The target is the outer membrane chaperone Skp (OmpH) from Hirschia, possibly just one domain of it: MSLKKLIVAFSTLFLLSPAVMQATAQTNVIVIDQAKIMTQSKAGKDVTKKLNNIAEQINKELKPSADSLQAEGQSLQTTLAPLNQNAIAQDKALVTRIQNFEKRRVELQKTQQKRAAELELTRRDAWQKFFVALEPALQAAITETSADIVIDRSSTIHTGEGVDQTDLIISKLDASTPTISVTKQSLPVPKN

The starting binder is a nanobody, numbered sequentially along its chain: QVQLQESGGGLVQPGGSLRLSCIASGRTSSIAIMGWFRQVPGKERTFVSGILLLLGFTYYVNSVKGRFTISRDRAKNTVYLQMNSLKPEDTAVYYCAAVDSSGKNTYWGQGTQVTVSS

A model of the two together, with the target as the first chain:
Amino acid sequence: MSLKKLIVAFSTLFLLSPAVMQATAQTNVIVIDQAKIMTQSKAGKDVTKKLNNIAEQINKELKPSADSLQAEGQSLQTTLAPLNQNAIAQDKALVTRIQNFEKRRVELQKTQQKRAAELELTRRDAWQKFFVALEPALQAAITETSADIVIDRSSTIHTGEGVDQTDLIISKLDASTPTISVTKQSLPVPKN
Amino acid sequence: QVQLQESGGGLVQPGGSLRLSCIASGRTSSIAIMGWFRQVPGKERTFVSGILLLLGFTYYVNSVKGRFTISRDRAKNTVYLQMNSLKPEDTAVYYCAAVDSSGKNTYWGQGTQVTVSS
């Protein structure tokens, strides 16, 4: 091999090698839309459906008491409107009826507060289980895409095509965990 | 394989504090969830606290909420359990646990004894 051929060969390798090496230094950033994962995944839809069913069941259970109490309140308002305090105080049956109405109102309010708190605990527990299921799906998507940085879409001003990997994560979550167990949370009965 | 090593257990008086550490080694890049369980002799191992390593959400059994704090240092592959206001009922062997990204494999440490002496 002549010295001139060796010099040309080295020059050619040098010119090609630096450009290729410089092109590989990019940081890989992906964007995910956590809100979309929660609303459009099978698991997220399942949580929402089950929580809505529990909320409807609570409303059905409380409605008879709420309607009865409202009707009694309207009846008492009508009965009391023409009466002064002396007339009310002298009518023992009416005084008892008022006291019973107030007791029922307080008890319903306590029950409503208890059921609302139970629903909120149930909601929190269900979404906590959802995020437990999401974590490994997110890790798998990071590995598959070789992502260096993951940013939530709500924290971005602009995202170009090809950086959003939300549907990949939904696909992995749908395959691994299509349903979430929703366990009704109970609180002790309120005391006086 | 993932290996977990706990440290920081010991003897403490009621109302005292301890900080447990768990260092993960081996194929740590596949770990998604870490946490703590405890076991009293003759009883089953029970959940204490957990943390999602990416999302950072923390979980506690009700009996330790407000007293125990789990945290992570991802650079060191370490989770911590800060245990404050310790009670005799907290006496147990504490085990570090890890779940991989498949959700199917669970790894356990050897345990560290925590004794709250009255």
């Amino acid at each position: 091999m002549s010295l001139k051929k060796l010099i040309v060969a080295f020059s050619t390798l040098f010119l090609l090698s630096p450009a290729v090496m410089q092109a590989t230094a990019q940081t890989n950033v992906i964007v995910i839309d956590q809100a979309k994962i929660m609303t459009q995944s099978k698991a997220g839809k399942d949580v929402t459906k089950k929580l809505n069913n529990i909320a409807e069941q609570i409303n059905k259970e409380l409605k008879p008491s709420a309607d009865s109490l409202q009707a009694e309140g309207q009846s008492l308002q009508t009965t009391l409107a023409p009466l002064n305090q002396n007339a009310i105080a002298q009518d023992k049956a009416l005084v008892t009826r008022i006291q019973n109405f107030e007791k029922r109102r307080v008890e319903l309010q306590k029950t409503q507060q208890k059921r609302a708190a139970e629903l909120e605990l149930t909601r929190r527990d269900a979404w906590q289980k959802f995020f437990v299921a999401l974590e490994p799906a997110l890790q798998a998507a990071i590995t598959e895409t070789s992502a260096d940085i993951v940013i939530d879409r709500s924290s971005t001003i602009h995202t170009g095509e090809g950086v959003d990997q939300t549907d990949l994560i939904i696909s992995k979550l749908d395959a691994s965990t299509p349903t979430i167990s929703v366990t009704k949370q109970s609180l002790p009965v309120p005391k006086n | 394989q993932v290996q977990l090593q706990e440290s920081g257990g010991g003897l403490v008086q009621p109302g005292g504090s301890l900080r447990l550490s768990c260092i993960a080694s081996g194929r740590t890049s596949s770990i998604a969830i870490m946490g703590w369980f405890r076991q009293v002799p003759g009883k089953e191992r029970t959940f204490v606290s957990g943390i999602l390593l990416l999302l950072g959400f923390t979980y506690y059994v009700n009996s330790v909420k407000g007293r125990f704090t789990i945290s992570r240092d991802r650079a060191k592959n370490t989770v911590y359990l800060q245990m404050n206001s310790l009670k005799p009922e907290d006496t147990a062997v504490y085990y570090c646990a890890a779940v991989d990204s498949s959700g199917k494999n669970t790894y356990w440490g050897q345990g560290t004894q925590v004794t709250v002496s009255s």

All structures and outcomes here are computed predictions, and none has been tested experimentally.

## Trial 1: D100L

D100L, in the binder's CDR3, is predicted to bind worse than the starting design, which serves as the template. Asp100 only grazes the target's Pro136, and with leucine there the nanobody has no reliable placement on the target. So faint a contact does little to explain the loss.

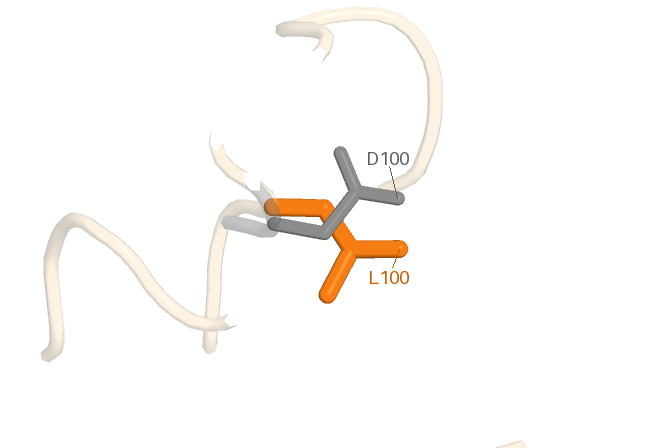
D100L laid onto the template's pose, with the old side chain gray, the new one orange and no target residue (blue in the close-ups) near enough to draw. Only one of the repeated predictions is pictured each time, with dashes for its possible hydrogen bonds; the discussion ignores those that don't recur across predictions.

## Trial 2: L52V/S101K

L52V/S101K gives a much poorer predicted binder. In the template, CDR2's Leu52 rests against Phe131, Val132 and Glu135 on a target helix, while CDR3's Ser101 touches the target's Gln139. Valine branches closer to the backbone than leucine, and lysine adds length and positive charge. The variant has no dependable binding mode, and either mutation could be responsible.

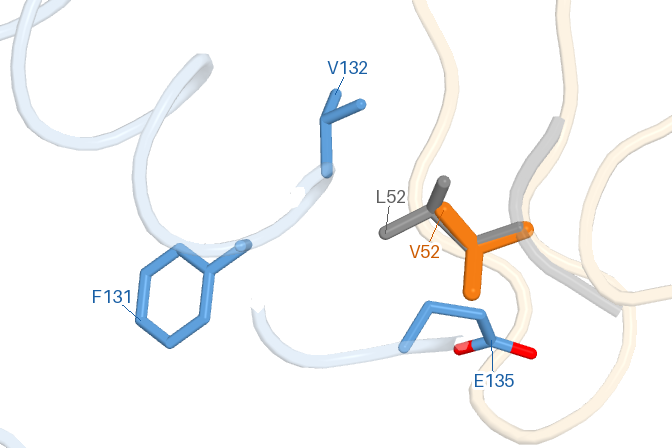
L52V laid onto the template's pose, with target residues Phe131, Val132 and Glu135.

## Trial 3: L52E/F57G

The CDR2 pair L52E/F57G is expected to hurt badly. Glutamate puts a negative charge where Leu52 meets the target's acidic Glu135, and glycine removes the ring that Phe57 lays against the target's Phe131. Repulsion and lost packing are both plausible, but the complex is too uncertain to show either.

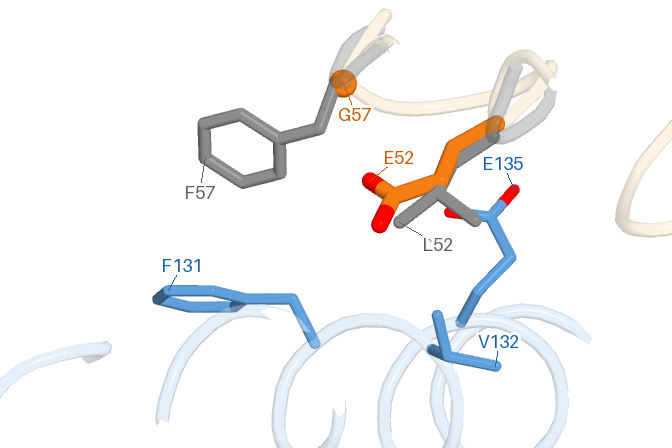
L52E/F57G laid onto the template's pose, with target residues Phe131, Val132 and Glu135.

## Trial 4: F57Y

F57Y is predicted to be helpful. Like phenylalanine, Tyr57 packs against the target's Phe131, and it adds a hydrogen bond to the target's Gln34. The gain probably comes from keeping the aromatic contact while offering a hydroxyl to a polar neighbor. This variant becomes the template.

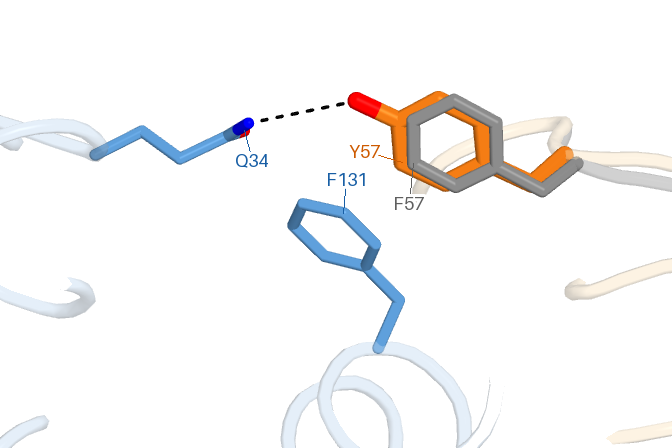
F57Y with target residues Gln34 and Phe131.

## Trial 5: L52R

With L52R, the nanobody is predicted to bind far worse. Arginine might seem a natural partner for the target's Glu135, but Leu52 also lies against the nonpolar Phe131 and Val132, and the variant finds no convincing position. A long, charged side chain may be hard to fit so close to the helix.

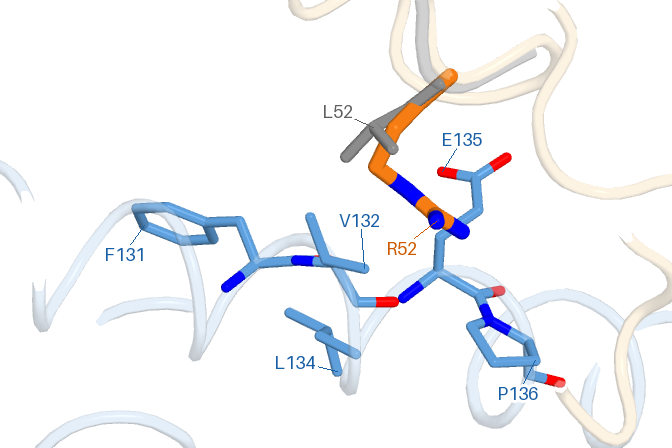
L52R laid onto the template's pose, with target residues Phe131, Val132, Leu134, Glu135 and Pro136.

## Trial 6: Y59S

Y59S, in CDR2, is predicted to be very harmful. Tyr59 lies against the target's Gln128 and Val132 and hydrogen bonds to the Gln128 backbone. Serine keeps a hydroxyl but has much less reach, and the modelled docking becomes unreliable. In this template, it may be too short to replace those contacts.

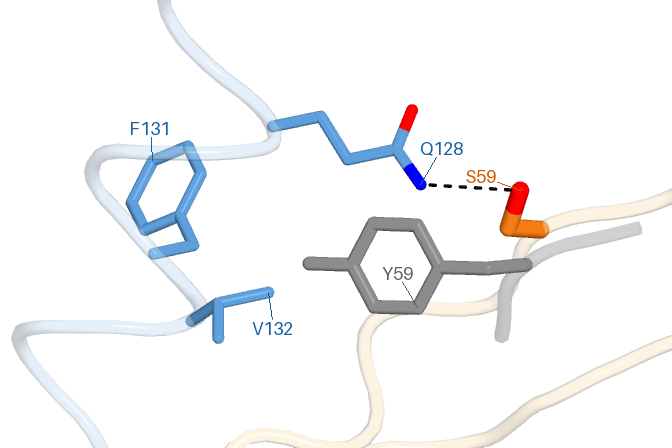
Y59S with target residues Gln128, Phe131 and Val132.

## Trial 7: L53Q

L53Q makes a poorer predicted binder. This CDR2 position hydrogen bonds through its backbone to the target's Glu135 with either side chain, so the differences lie elsewhere. The binder's Leu55 gains packing on Glu135 and Tyr57 on Gln128, but two hydrogen bonds go: Tyr57 to the target's Gln34, and Tyr59 to the Gln128 backbone. Glutamine may shift the loop enough to disturb its neighbors.

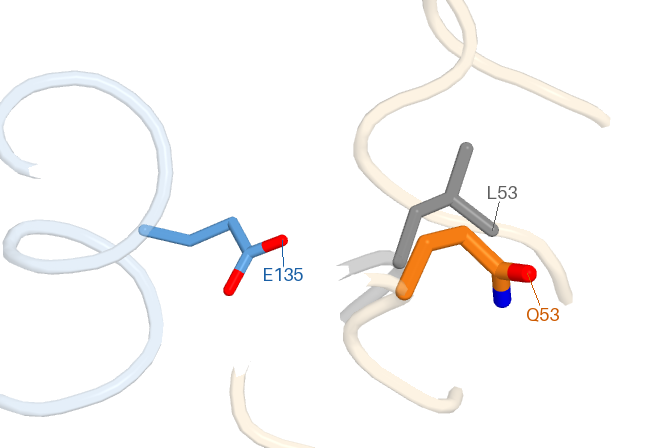
L53Q with target residue Glu135.

## Trial 8: L54N

L54N is expected to hurt greatly. CDR2's Leu54 makes a backbone hydrogen bond to the target's Glu135 and nestles against Glu135, Leu138, Gln139 and Ile142. With asparagine, no trustworthy complex emerges. A polar amide is probably a poor match for the greasy patch formed by Leu138 and Ile142.

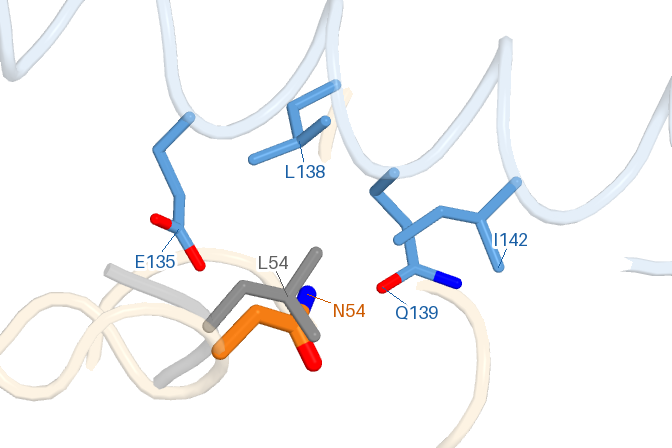
L54N laid onto the template's pose, with target residues Glu135, Leu138, Gln139 and Ile142.

## Trial 9: L52G

L52G yields a better predicted binder. Glycine gives up leucine's packing on the target's Phe131, Val132 and Glu135, and only brushes Glu135. In exchange, CDR1 makes new contacts: Ala32 with Glu135, and Ile33 with Val132 and Pro136. In CDR2, Leu54 stops packing on Glu135 and Ile142, and Leu55 leaves Leu134.

Removing the side chain seems to let the helix settle against CDR1. Room may therefore matter more than packing at position 52, which would fit the results with valine, glutamate and arginine. The template now carries L52G/F57Y.

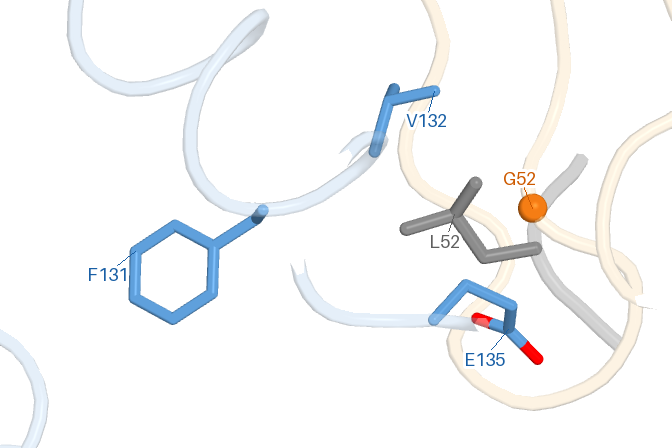
L52G with target residues Phe131, Val132 and Glu135.

## Trial 10: L55P

L55P is predicted to bind much worse. Leu55 packs on the target's Glu135 and Leu138 and hydrogen bonds to Glu135 through its backbone. Proline has no amide hydrogen to donate and restricts the loop's shape. Either effect could explain why the variant lacks a well-defined binding mode.

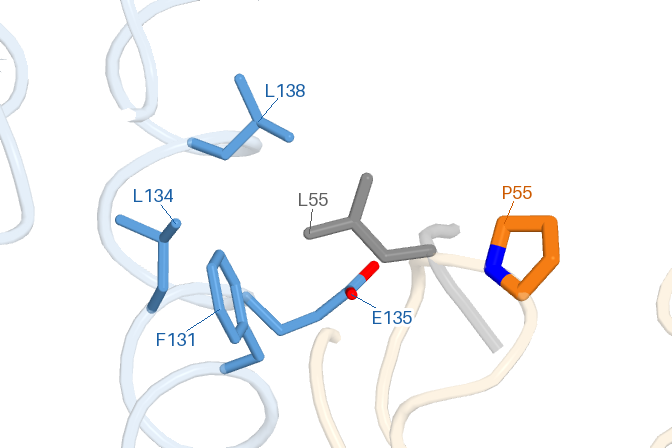
L55P laid onto the template's pose, with target residues Phe131, Leu134, Glu135 and Leu138.

## Trial 11: I33M/Y57F

I33M/Y57F is predicted to be strongly harmful. In the template, Ile33 fits against the target's Val132, Glu135 and Pro136, and Tyr57 against Phe131. Methionine is longer and more flexible than isoleucine, while phenylalanine drops the hydroxyl. Both changes look conservative, yet the nanobody's placement becomes uncertain, and their effects cannot be separated.

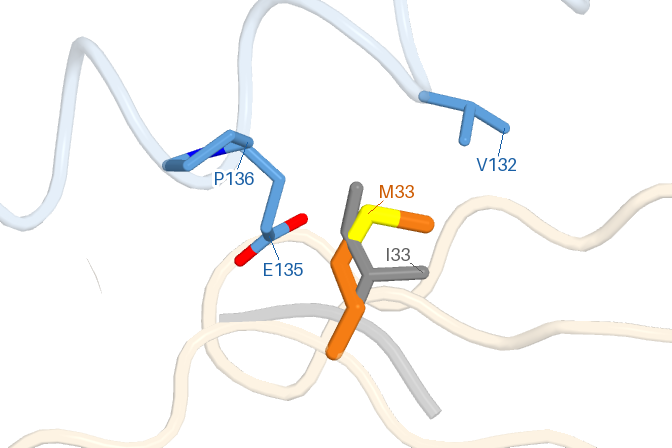
I33M with target residues Val132, Glu135 and Pro136.

## Trial 12: L53S/Y57F

L53S/Y57F is a far poorer predicted binder. Leu53 scarcely meets the target's Glu135 in this template, whereas Ser53 makes a backbone hydrogen bond to it, as does the binder's Gly56. Phe57 keeps the packing on the target's Phe131. These contacts do not explain the drop. Y57F is shared with the previous trial, which casts suspicion on it without isolating it.

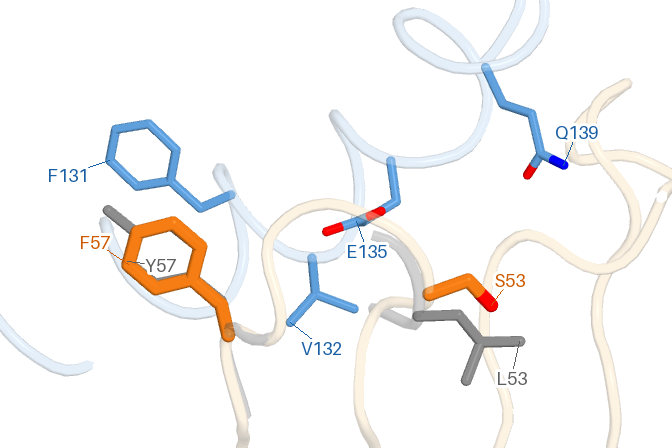
L53S/Y57F with target residues Phe131, Val132, Glu135 and Gln139.

## Trial 13: L54P/G103D

L54P/G103D is expected to hurt. Leu54 packs on the target's Leu138; Pro54 also touches Glu135, Gln139 and Ile142, but forfeits the backbone hydrogen bond to Glu135. In CDR3, Gly103 grazes the target's Pro136, while Asp103 makes no lasting contact.

Elsewhere, the binder's Ala32 moves from Glu135 to Gln139, Leu55 gains Leu134, and Tyr59 gains Gln128. Hydrogen bonds from Tyr59 to the target's Lys129 and from framework Lys65 to the target's Gln185 disappear. The extra packing may not make up for the lost bonds, though neither mutation can be singled out.

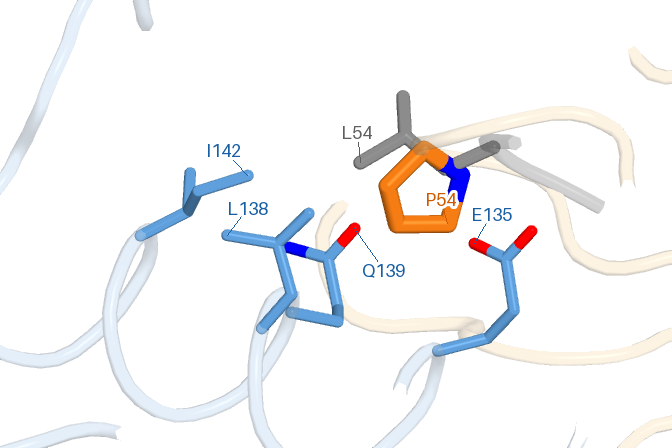
L54P with target residues Glu135, Leu138, Gln139 and Ile142.

## Trial 14: S101Y

S101Y is predicted to bind far worse. Ser101 touches the target's Ala140 in this template, and tyrosine spreads across Pro136, Gln139 and Ala140. The binder's Leu55 picks up Leu134, but Tyr59 loses its hydrogen bond to the target's Asp125. The bulky ring may nudge the nanobody out of position, although the contacts hardly account for so large a loss.

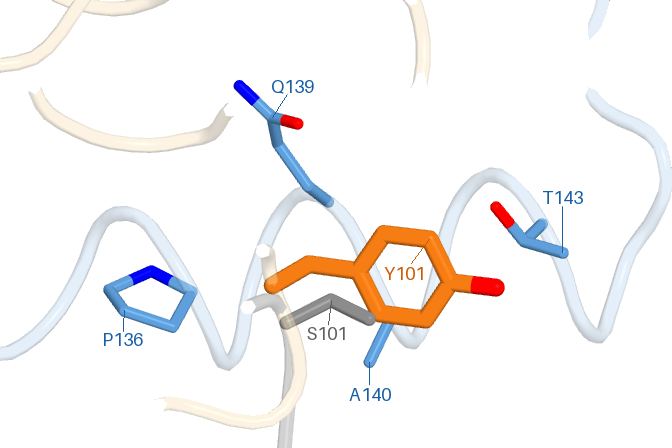
S101Y with target residues Pro136, Gln139, Ala140 and Thr143.

## Trial 15: Y59N/S101E

Y59N/S101E is expected to help. Tyr59 packs on and hydrogen bonds to the target's Asp125 and Lys129, whereas Asn59 keeps only the packing on Lys129. Glu101 retains serine's contact with the target's Ala140, adds Gln139 and forms a hydrogen bond to Thr143.

Glutamate's slender, flexible side chain plausibly reaches a polar partner without the bulk of a ring, but the credit belongs to the pair. Evidently tyrosine is not essential at position 59 in this setting. Both mutations are kept.

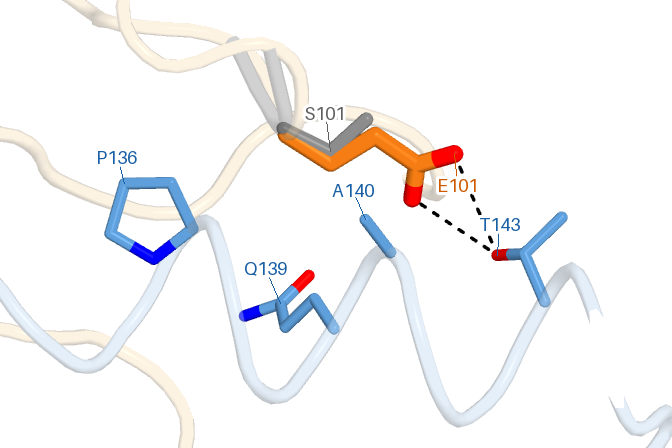
S101E with target residues Pro136, Gln139, Ala140 and Thr143.

## The resulting design

The best design carries L52G/F57Y/Y59N/S101E. It is predicted to bind far better than the starting nanobody, and its interface is modelled with confidence.

Its sequence is: QVQLQESGGGLVQPGGSLRLSCIASGRTSSIAIMGWFRQVPGKERTFVSGIGLLLGYTNYVNSVKGRFTISRDRAKNTVYLQMNSLKPEDTAVYYCAAVDESGKNTYWGQGTQVTVSS

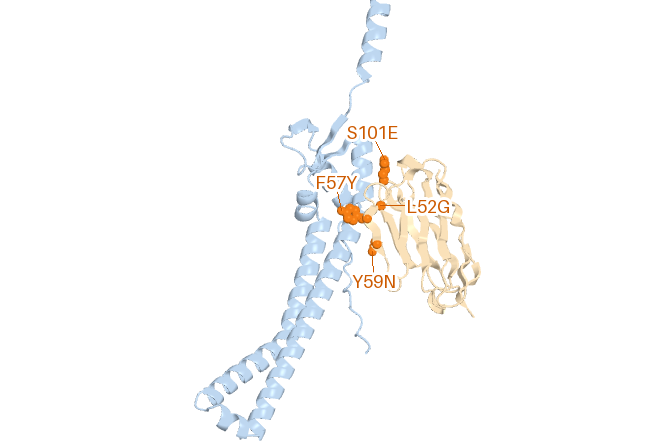
The whole final complex, with the target pale blue, the binder pale orange and the side chains that differ from the start as orange spheres.

## What this target wants

The predictions favor a binder lying along the target's helical surface from Asp125 to Thr143. At its center, Glu135 takes backbone hydrogen bonds from the binder's Leu54 and Leu55, whose side chains cover the target's Leu138. Leucine is favored at both positions, where nonpolar packing and an available backbone amide both appear useful.

Glycine is preferred at binder position 52, apparently letting Ala32 and Ile33 together cover the target's Val132, Glu135, Pro136 and Gln139. Position 57 favors an aromatic ring against the target's Phe131. Tyrosine does best, although its hydrogen bond to the target's Gln34 is absent from the final model.

Polar residues suit the edges. The binder's Glu101 reaches the target's Thr143 and Asn59 rests on Lys129, a combination tested only as a pair. The backbone of the binder's Thr58 bonds to the target's Gln128. In the framework, Lys65 forms a salt bridge with the target's Asp125 and joins Asn62 in hydrogen bonding to Gln185, on a target loop.

The predictions argue against arginine at binder position 52, glutamine at 53, asparagine at 54, proline at 55, serine at 59, leucine at 100 and tyrosine at 101. They also warn against judging a mutation by its own contacts, since a side chain can touch more of the target while the design as a whole fares worse.